Engineer: What surface does the binder cover on this target, a DnaJ C-terminal domain-containing chaperone from an unclassified Gemmatimonadota bacterium?

The target sequence is: MDIHCTVPINIAQAVFGTRLKVRTLDGRRMVLKIPPGTSPGQKFRIRAQGVEKNGTRGDQLVEVTVSVPERLSPEQEELFKQFADRAGLKY

The starting 94-residue minibinder is: SKSLKERILELQSILDRIAELEEKNGESGELTVFVTQLFMITMAKRLKDPKFSKKEKKEGRKLLRKYLYRLKKKYAKFFEGQGVDFEAFAKYVS

A model of the two together, with the target as the first chain:
């Protein structure tokens, strides 16, 4: 049976690529290479690191998410909007 | 219209204001870190844009390297443990 985990990355890591240390079921840490241009919600497979059932072993599926600020004060929001305008970000 | 240098300096000025606000308020620097990441992404895109000359891009990379070093040094506490890889960015745009 396959197992699923979610690992947060920052937006720069998603754009430029990164190397994640991911813990497998047996407690080992494995390096997962995240390529440049990775989209939020994209899944990466680590073969044979899932649960064994009926003679078949599943994989570990790693889903990446991208963190963003959840709450801004009015002052922070105003400055962020100014940055977005000059950077060409639509909102 | 605006040169690459002018576009870089405008964004730096706003990022400085964000960092100063969060420092003044004793905040964790979450927005500063996020906007630094957006700044890096925006600049990576512009440094690969063929409309800017090689001379402009070389000067832009120098300006960016100096600014990011200063930002990281001045606001080190904000960036601690946040996974922002300034060297990876420098490599990506070089």
């Amino acid at each position: 049976m396959d197992i699923h985990c979610t690992v947060p990355i920052n937006i720069a890591q998603a754009v430029f690529g990164t190397r994640l240390k991911v813990r497998t079921l047996d407690g080992r840490r494995m390096v997962l290479k995240i390529p440049p241009g990775t989209s939020p919600g994209q899944k990466f497979r680590i073969r044979a690191q899932g649960v064994e059932k009926n003679g078949t072993r599943g994989d570990q599926l790693v889903e990446v998410t991208v963190s963003v600020p959840e709450r801004l004060s009015p002052e922070q929001e105003e400055l962020f909007k100014q940055f977005a305008d000059r950077a060409g970000l639509k909102y | 219209s605006k040169s690459l240098k002018e576009r870089i300096l405008e964004l730096q000025s706003i990022l400085d204001r964000i960092a100063e606000l969060e420092e003044k308020n004793g905040e964790s620097g979450e927005l500063t870190v996020f906007v630094t990441q957006l700044f890096m992404i925006t600049m990576a895109k512009r440094l690969k844009d063929p409309k800017f000359s090689k001379k402009e891009k070389k000067e832009g990379r120098k300006l960016l390297r100096k600014y990011l070093y200063r930002l990281k040094k001045k606001y080190a506490k904000f960036f601690e443990g946040q996974g922002v890889d300034f060297e990876a960015f420098a490599k990506y745009v070089s």

Analyst: It covers a largely hydrophobic surface formed by two helices and nearby loops. One target helix presents Ile11, Ala12, Val15 and Phe16, and the other Leu79, Phe80 and Phe83, bordered by Glu75, Gln76, Gln82 and Arg86. The binder's first two helices make most of the contacts. All structures and outcomes here are computed predictions, untested by experiment.

Engineer: What follows from giving the binder isoleucine in place of Glu30, methionine in place of Phe34 and methionine in place of Phe89?

Analyst: Predicted binding becomes weaker. Ile30 still rests on the target's Pro69 and Met89 on its Phe16, while Met34 trades the target's Val68 for Ile11. Flexible methionines may fit less snugly than the rings, though the mutations cannot be judged separately.

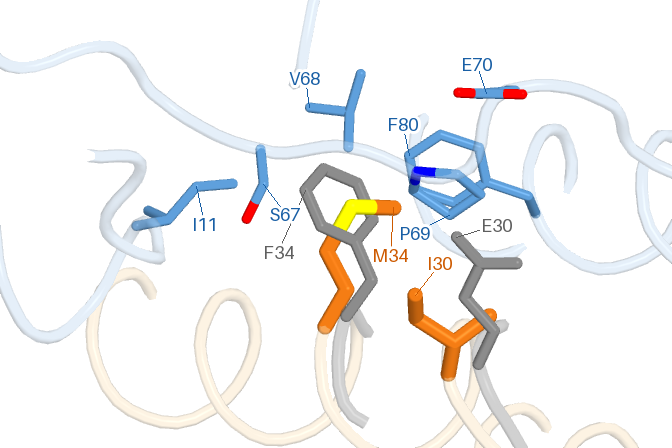
Methionine in place of Phe34 and isoleucine in place of Glu30 appear near Ile11, Val68, Pro69 and Phe80, with old side chains gray, new ones orange and target residues blue. In every panel, a dashed line is a polar contact in that particular model; only those that persist from model to model count as bonds in the text.

Engineer: What would you expect from aspartate in place of Glu10, aspartate in place of Leu21 and tyrosine in place of Leu38?

Analyst: Probably much weaker binding. Leu21 lies against the target's Glu75, Gln76 and Leu79, whereas Asp21 loses that packing and brings a negative charge near Glu75. Tyr38 leaves the target's Phe80 and reaches Ile11 and Leu89. Either could hurt. Position 10 only grazes the target's Arg86, before and after.

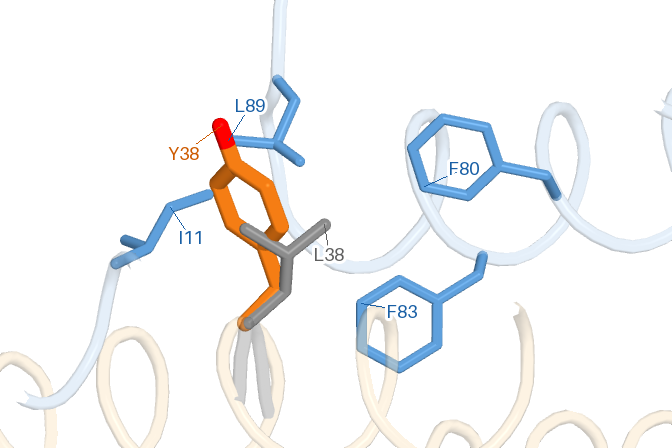
Tyrosine in place of Leu38 is shown with the target's Ile11, Phe80, Phe83 and Leu89.

Engineer: With threonine in place of Ile14, is binding tighter or looser than for the best design so far?

Analyst: Neither, as modelled. Threonine keeps contact with the target's Gln82 and Phe83 and replaces packing against Arg86 with a hydrogen bond, apparently an even trade. The starting design stays.

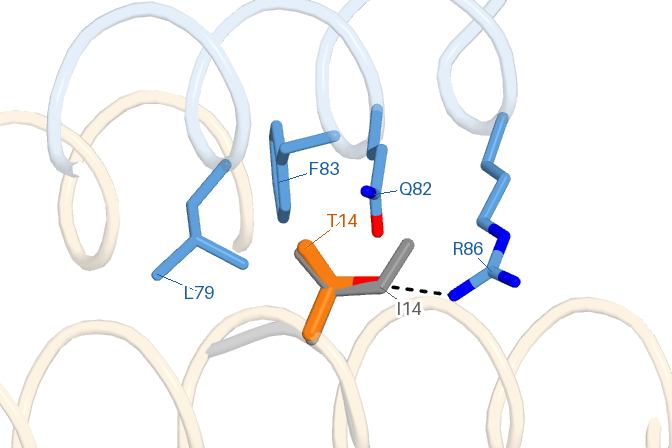
Threonine in place of Ile14 is shown with the target's Gln82, Phe83 and Arg86.

Engineer: Would a variant with valine in place of Leu11, arginine in place of Leu21 and tyrosine in place of Ala44 bind any differently?

Analyst: Yes, less well, by prediction. The smaller Val11 retains the target's Phe83, Arg86 and Ala87. Arg21 forms a salt bridge with the target's Glu75 but gives up Gln76 and Leu79, and Tyr44 only brushes its Phe16, against which alanine fits. The new charge pair seems not to repay the lost packing.

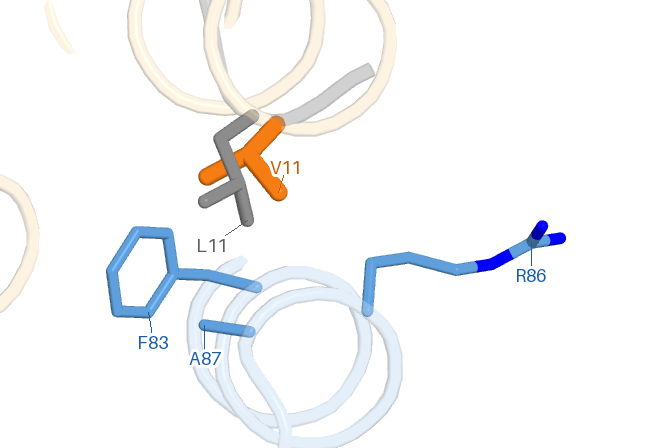
Valine in place of Leu11 is shown with the target's Phe83, Arg86 and Ala87.

Engineer: Characterise the outcome of arginine in place of Glu22, tyrosine in place of Ile41 and lysine in place of Arg46.

Analyst: Predicted binding is severely impaired. Positions 22 and 46 lose their hydrogen bonds to the target's Gln76 and Arg86 backbone, respectively. Tyr41 misses the target's Phe16, and the binder's Gln37 comes away from Ile11 and Ala12, perhaps crowded by the new ring.

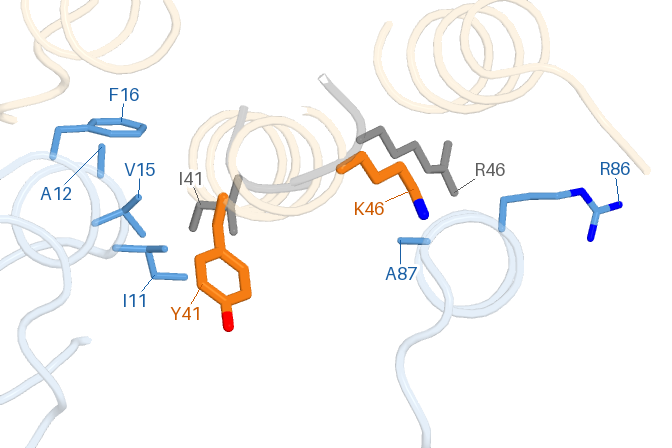
Tyrosine in place of Ile41 and lysine in place of Arg46 are shown with the target's Ile11, Val15, Phe16 and Arg86.

Engineer: What is the consequence of isoleucine in place of Leu11, asparagine in place of Arg17 and arginine in place of Met40?

Analyst: Computed binding becomes far weaker. Ile11 keeps leucine's partners, the shorter Asn17 loses the hydrogen bond to the target's Gln82, and Arg40 sets a charge beside its Phe16, which the binder's Ala44 no longer touches. These modest shifts do not fully explain so large a drop.

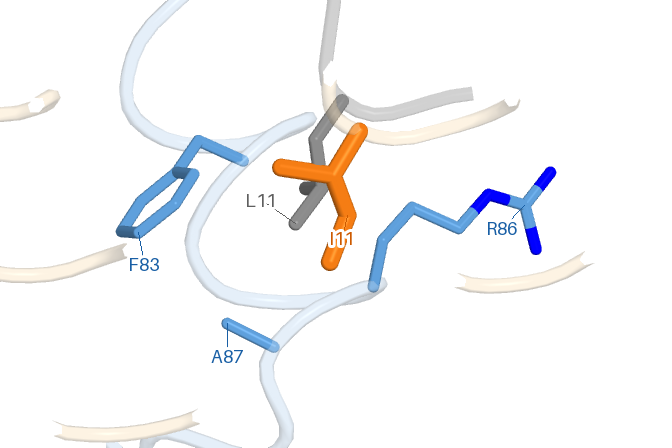
Isoleucine in place of Leu11 is shown with the target's Phe83, Arg86 and Ala87.

Engineer: What should histidine in place of Glu10, tyrosine in place of Arg17 and glutamine in place of Glu30 do?

Analyst: Probably little to the strength of binding, so they are not kept. His10 settles against the target's Arg86, and Gln30 adds a hydrogen bond to its Glu70 backbone. Tyr17 stays on the target's Leu79 without bonding to Gln82, suggesting that this bond is replaceable.

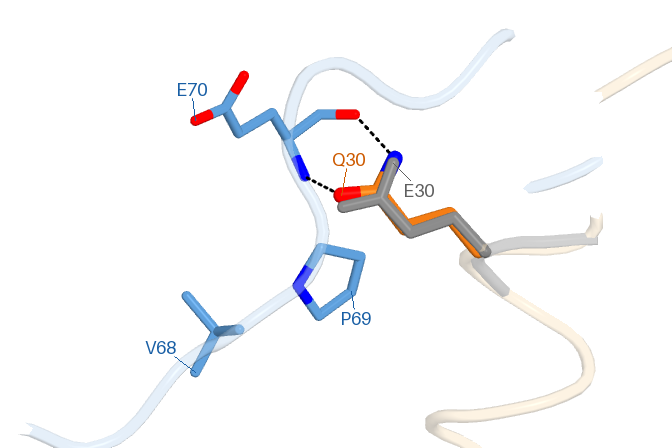
Glutamine in place of Glu30 is shown with the target's Val68, Pro69 and Glu70.

Engineer: Does valine in place of Ile41 tighten or loosen binding?

Analyst: It is predicted to bind about as well, and the starting design stays. Valine keeps the target's Val15 but no longer reaches Ile11 or Phe16, so a smaller hydrophobic side chain seems sufficient here.

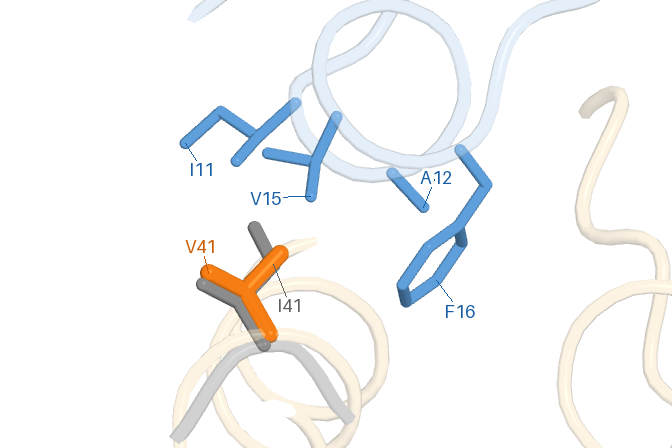
Valine in place of Ile41 is shown with the target's Ile11, Val15 and Phe16.

Engineer: Would serine in place of Phe34 make the binder hold any differently?

Analyst: Yes, far less well in the prediction. The ring spans the target's Val68, Pro69 and Phe80, while serine reaches only Pro69. The binder's Met40 and Ala44 also leave the target's Phe16. This single mutation suggests that Phe34 anchors the second helix by filling a hydrophobic hollow.

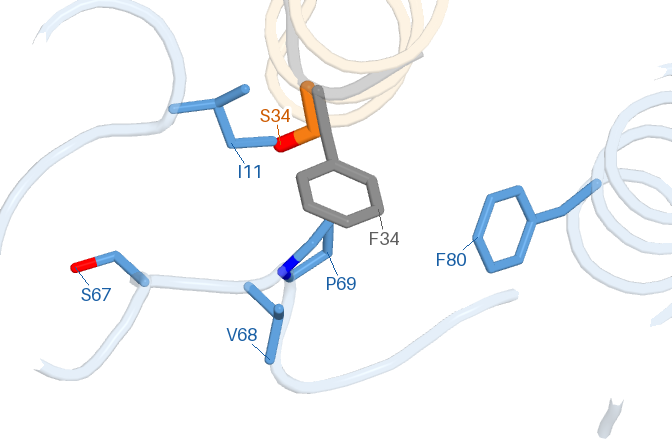
Serine in place of Phe34 is shown with the target's Val68, Pro69 and Phe80.

Engineer: How would you describe the effect of valine in place of Glu10, glutamate in place of Gln37 and aspartate in place of Ile41?

Analyst: Modelled binding is impaired. Val10 gains packing on the target's Arg86. Glu37 bonds to the target's Asn10 but loses Ile11, backbone hydrogen bond included, and Ala12. Asp41 leaves the target's Val15 and Phe16. Acidic groups plausibly suit this nonpolar patch poorly.

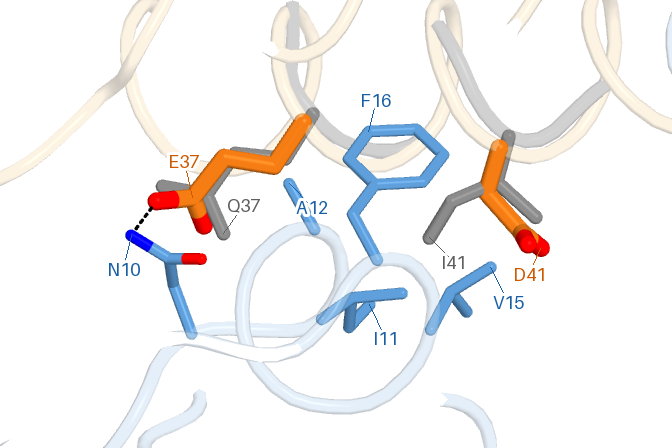
Glutamate in place of Gln37 and aspartate in place of Ile41 are shown with the target's Asn10, Ile11, Val15 and Phe16.

Engineer: What results from glutamine in place of Ile41, aspartate in place of Lys45 and proline in place of Ala76?

Analyst: Binding is expected to weaken. Gln41 retains only the target's Val15, as valine does, so its polarity may matter more than the lost contacts. Binder positions 45 and 76 make no lasting contact before or after, but could act indirectly.

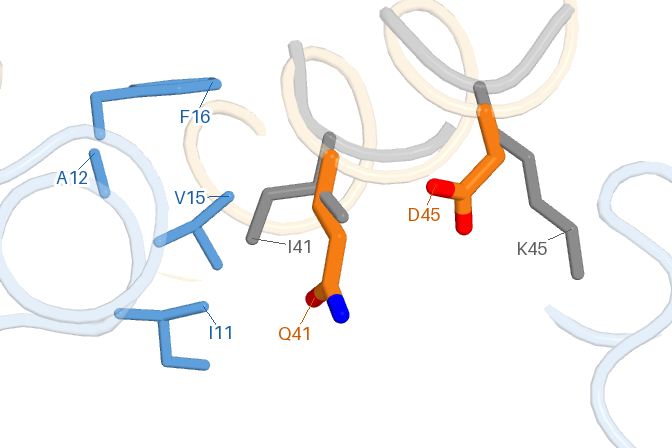
Glutamine in place of Ile41 and aspartate in place of Lys45 are shown with the target's Ile11, Val15 and Phe16.

Engineer: What do you expect of lysine in place of Glu22, valine in place of Phe34 and methionine in place of Val35?

Analyst: Probably a large loss of binding. Lys22 drops the hydrogen bond to the target's Gln76, while Met35 keeps its Phe80 and Phe83. Val34, like serine, reaches only the target's Pro69, hinting that hydrophobicity without size is insufficient.

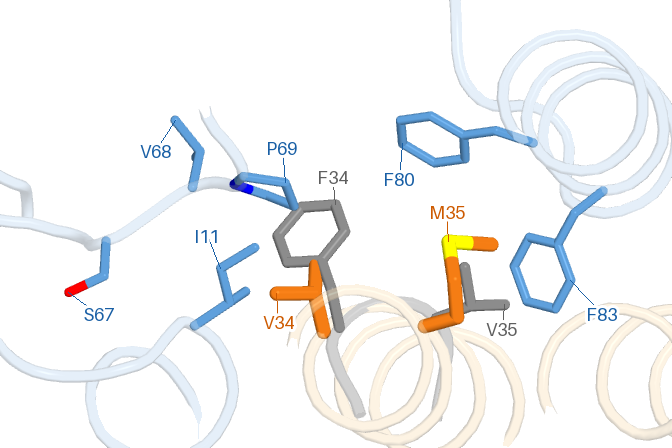
Valine in place of Phe34 and methionine in place of Val35 are shown with the target's Val68, Pro69, Phe80 and Phe83.

Engineer: Is binding tighter or looser with lysine in place of Leu38?

Analyst: Much looser, as computed. Leucine sits against the target's Phe80 and Phe83, and lysine abandons both for Ile11 and Leu89. Losing that packing and putting a charge among nonpolar groups probably accounts for it.

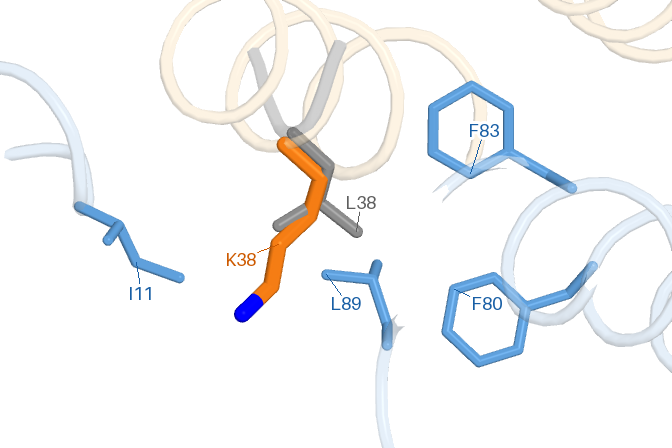
Lysine in place of Leu38 is shown with the target's Ile11, Phe80, Phe83 and Leu89.

Engineer: Would glutamine in place of Glu22, tryptophan in place of Phe34 and alanine in place of Val35 change how well it binds?

Analyst: Yes, it is predicted to bind far less well. Trp34 keeps phenylalanine's partners and adds the target's Ile11 and a hydrogen bond to its Ser67 backbone. But Ala35 loses the target's Phe80 and scarcely reaches Phe83, and Gln22 only grazes Gln76. Those losses may dominate, or tryptophan may be too bulky.

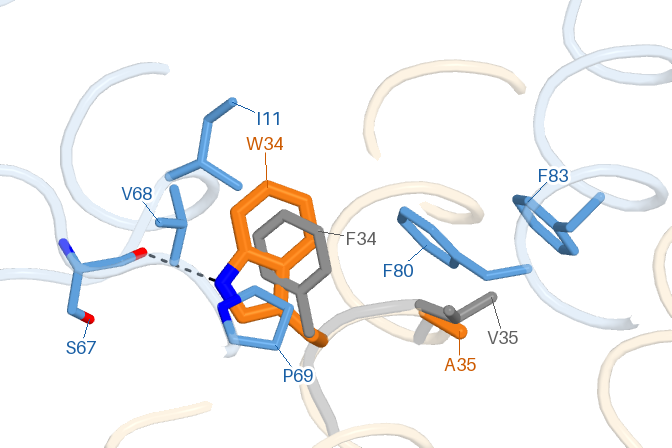
Tryptophan in place of Phe34 and alanine in place of Val35 are shown with the target's Ser67, Val68, Phe80 and Phe83.

Engineer: Characterise the variant with phenylalanine in place of Asn25, histidine in place of Phe34 and proline in place of Ile41.

Analyst: Predicted binding is badly impaired, and the binder's placement is too uncertain to read contacts. Asn25 originally just skims the target's Glu75. Histidine makes position 34 more polar and proline tends to break helices, so either is a plausible cause.

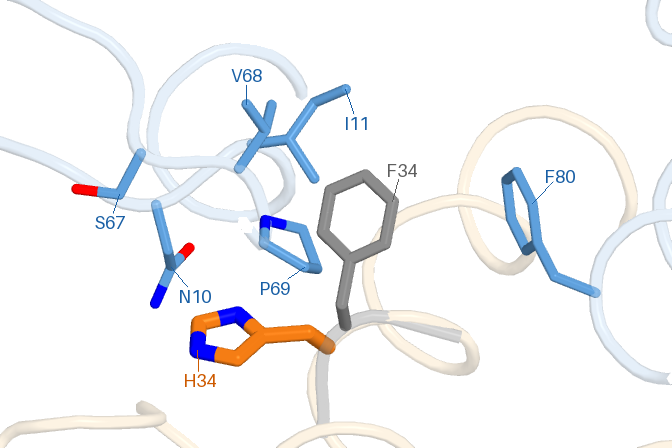
Histidine in place of Phe34 is shown near the target's Val68, Pro69 and Phe80, with the variant laid onto the earlier design's pose.

Engineer: What consequence does tryptophan in place of Arg46 have?

Analyst: Predicted binding becomes stronger, making this the best design so far. Arginine's hydrogen bond to the target's Arg86 backbone disappears, and tryptophan only lightly touches Arg86 and Ala87, so the contacts do not explain the gain. Removing a positive charge near Arg86 might help.

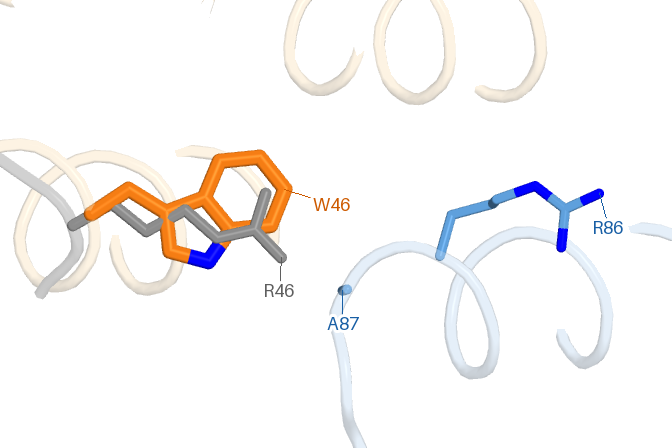
Tryptophan in place of Arg46 is shown with the target's Arg86 and Ala87.

Engineer: On that design, what would you expect from threonine in place of Ile14, valine in place of Ile41 and proline in place of Ala76?

Analyst: Probably stronger binding, and all three are kept. Thr14 hydrogen bonds to the target's Arg86, and the binder's Glu10 swaps a salt bridge with that residue for a backbone hydrogen bond. Val41 keeps only the target's Val15, while the binder's Tyr92 gains Val15 and Pro36. Pro76 makes no steady contact but may stiffen its loop. Thr14 and Val41 each change little in the starting design and Pro76 never appears alone, so no single mutation earns the credit.

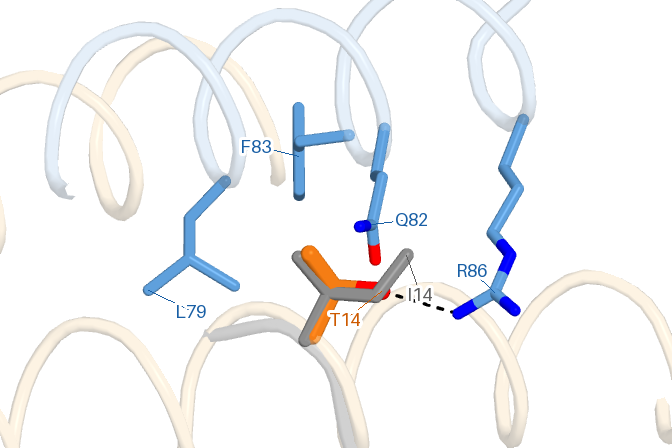
Threonine in place of Ile14 is shown with the target's Leu79, Gln82, Phe83 and Arg86.

Engineer: Which design is best overall?

Analyst: The one carrying Thr14, Val41, Trp46 and Pro76, which has a confidently modelled interface and is predicted to bind far better than the start.

Its sequence is: SKSLKERILELQSTLDRIAELEEKNGESGELTVFVTQLFMVTMAKWLKDPKFSKKEKKEGRKLLRKYLYRLKKKYPKFFEGQGVDFEAFAKYVS

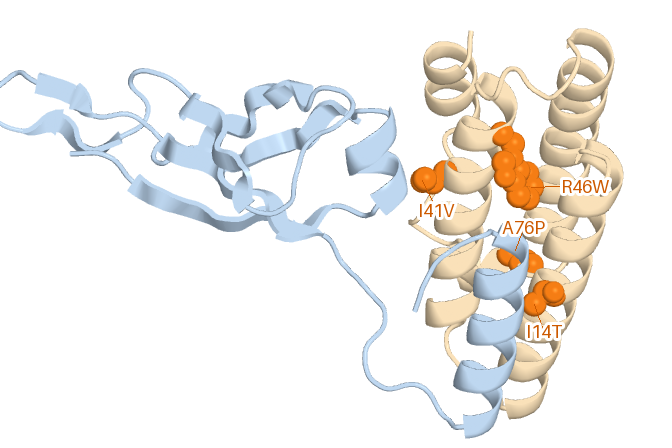
The whole final complex shows the target in pale blue and the binder in pale orange, with side chains that differ from the start as orange spheres.

Engineer: What does this target want from a binder?

Analyst: The predictions favor a hydrophobic core, most clearly the binder's Phe34 against the target's Val68, Pro69 and Phe80, and its Leu38 against Phe80 and Phe83. They also favor a compact nonpolar residue at binder position 41 beside the target's Val15, and tryptophan over arginine at 46. Threonine at 14 suits the target's Arg86 edge, while binder positions 10, 17 and 30 appear tolerant.

On less direct evidence, from combined mutations, they favor keeping the binder's Leu11, Leu21, Glu22, Val35, Gln37, Met40 and Ala44. They disfavor shrinking position 34, putting charge at 38 and, less certainly, making 41 polar or trading nonpolar packing for a salt bridge.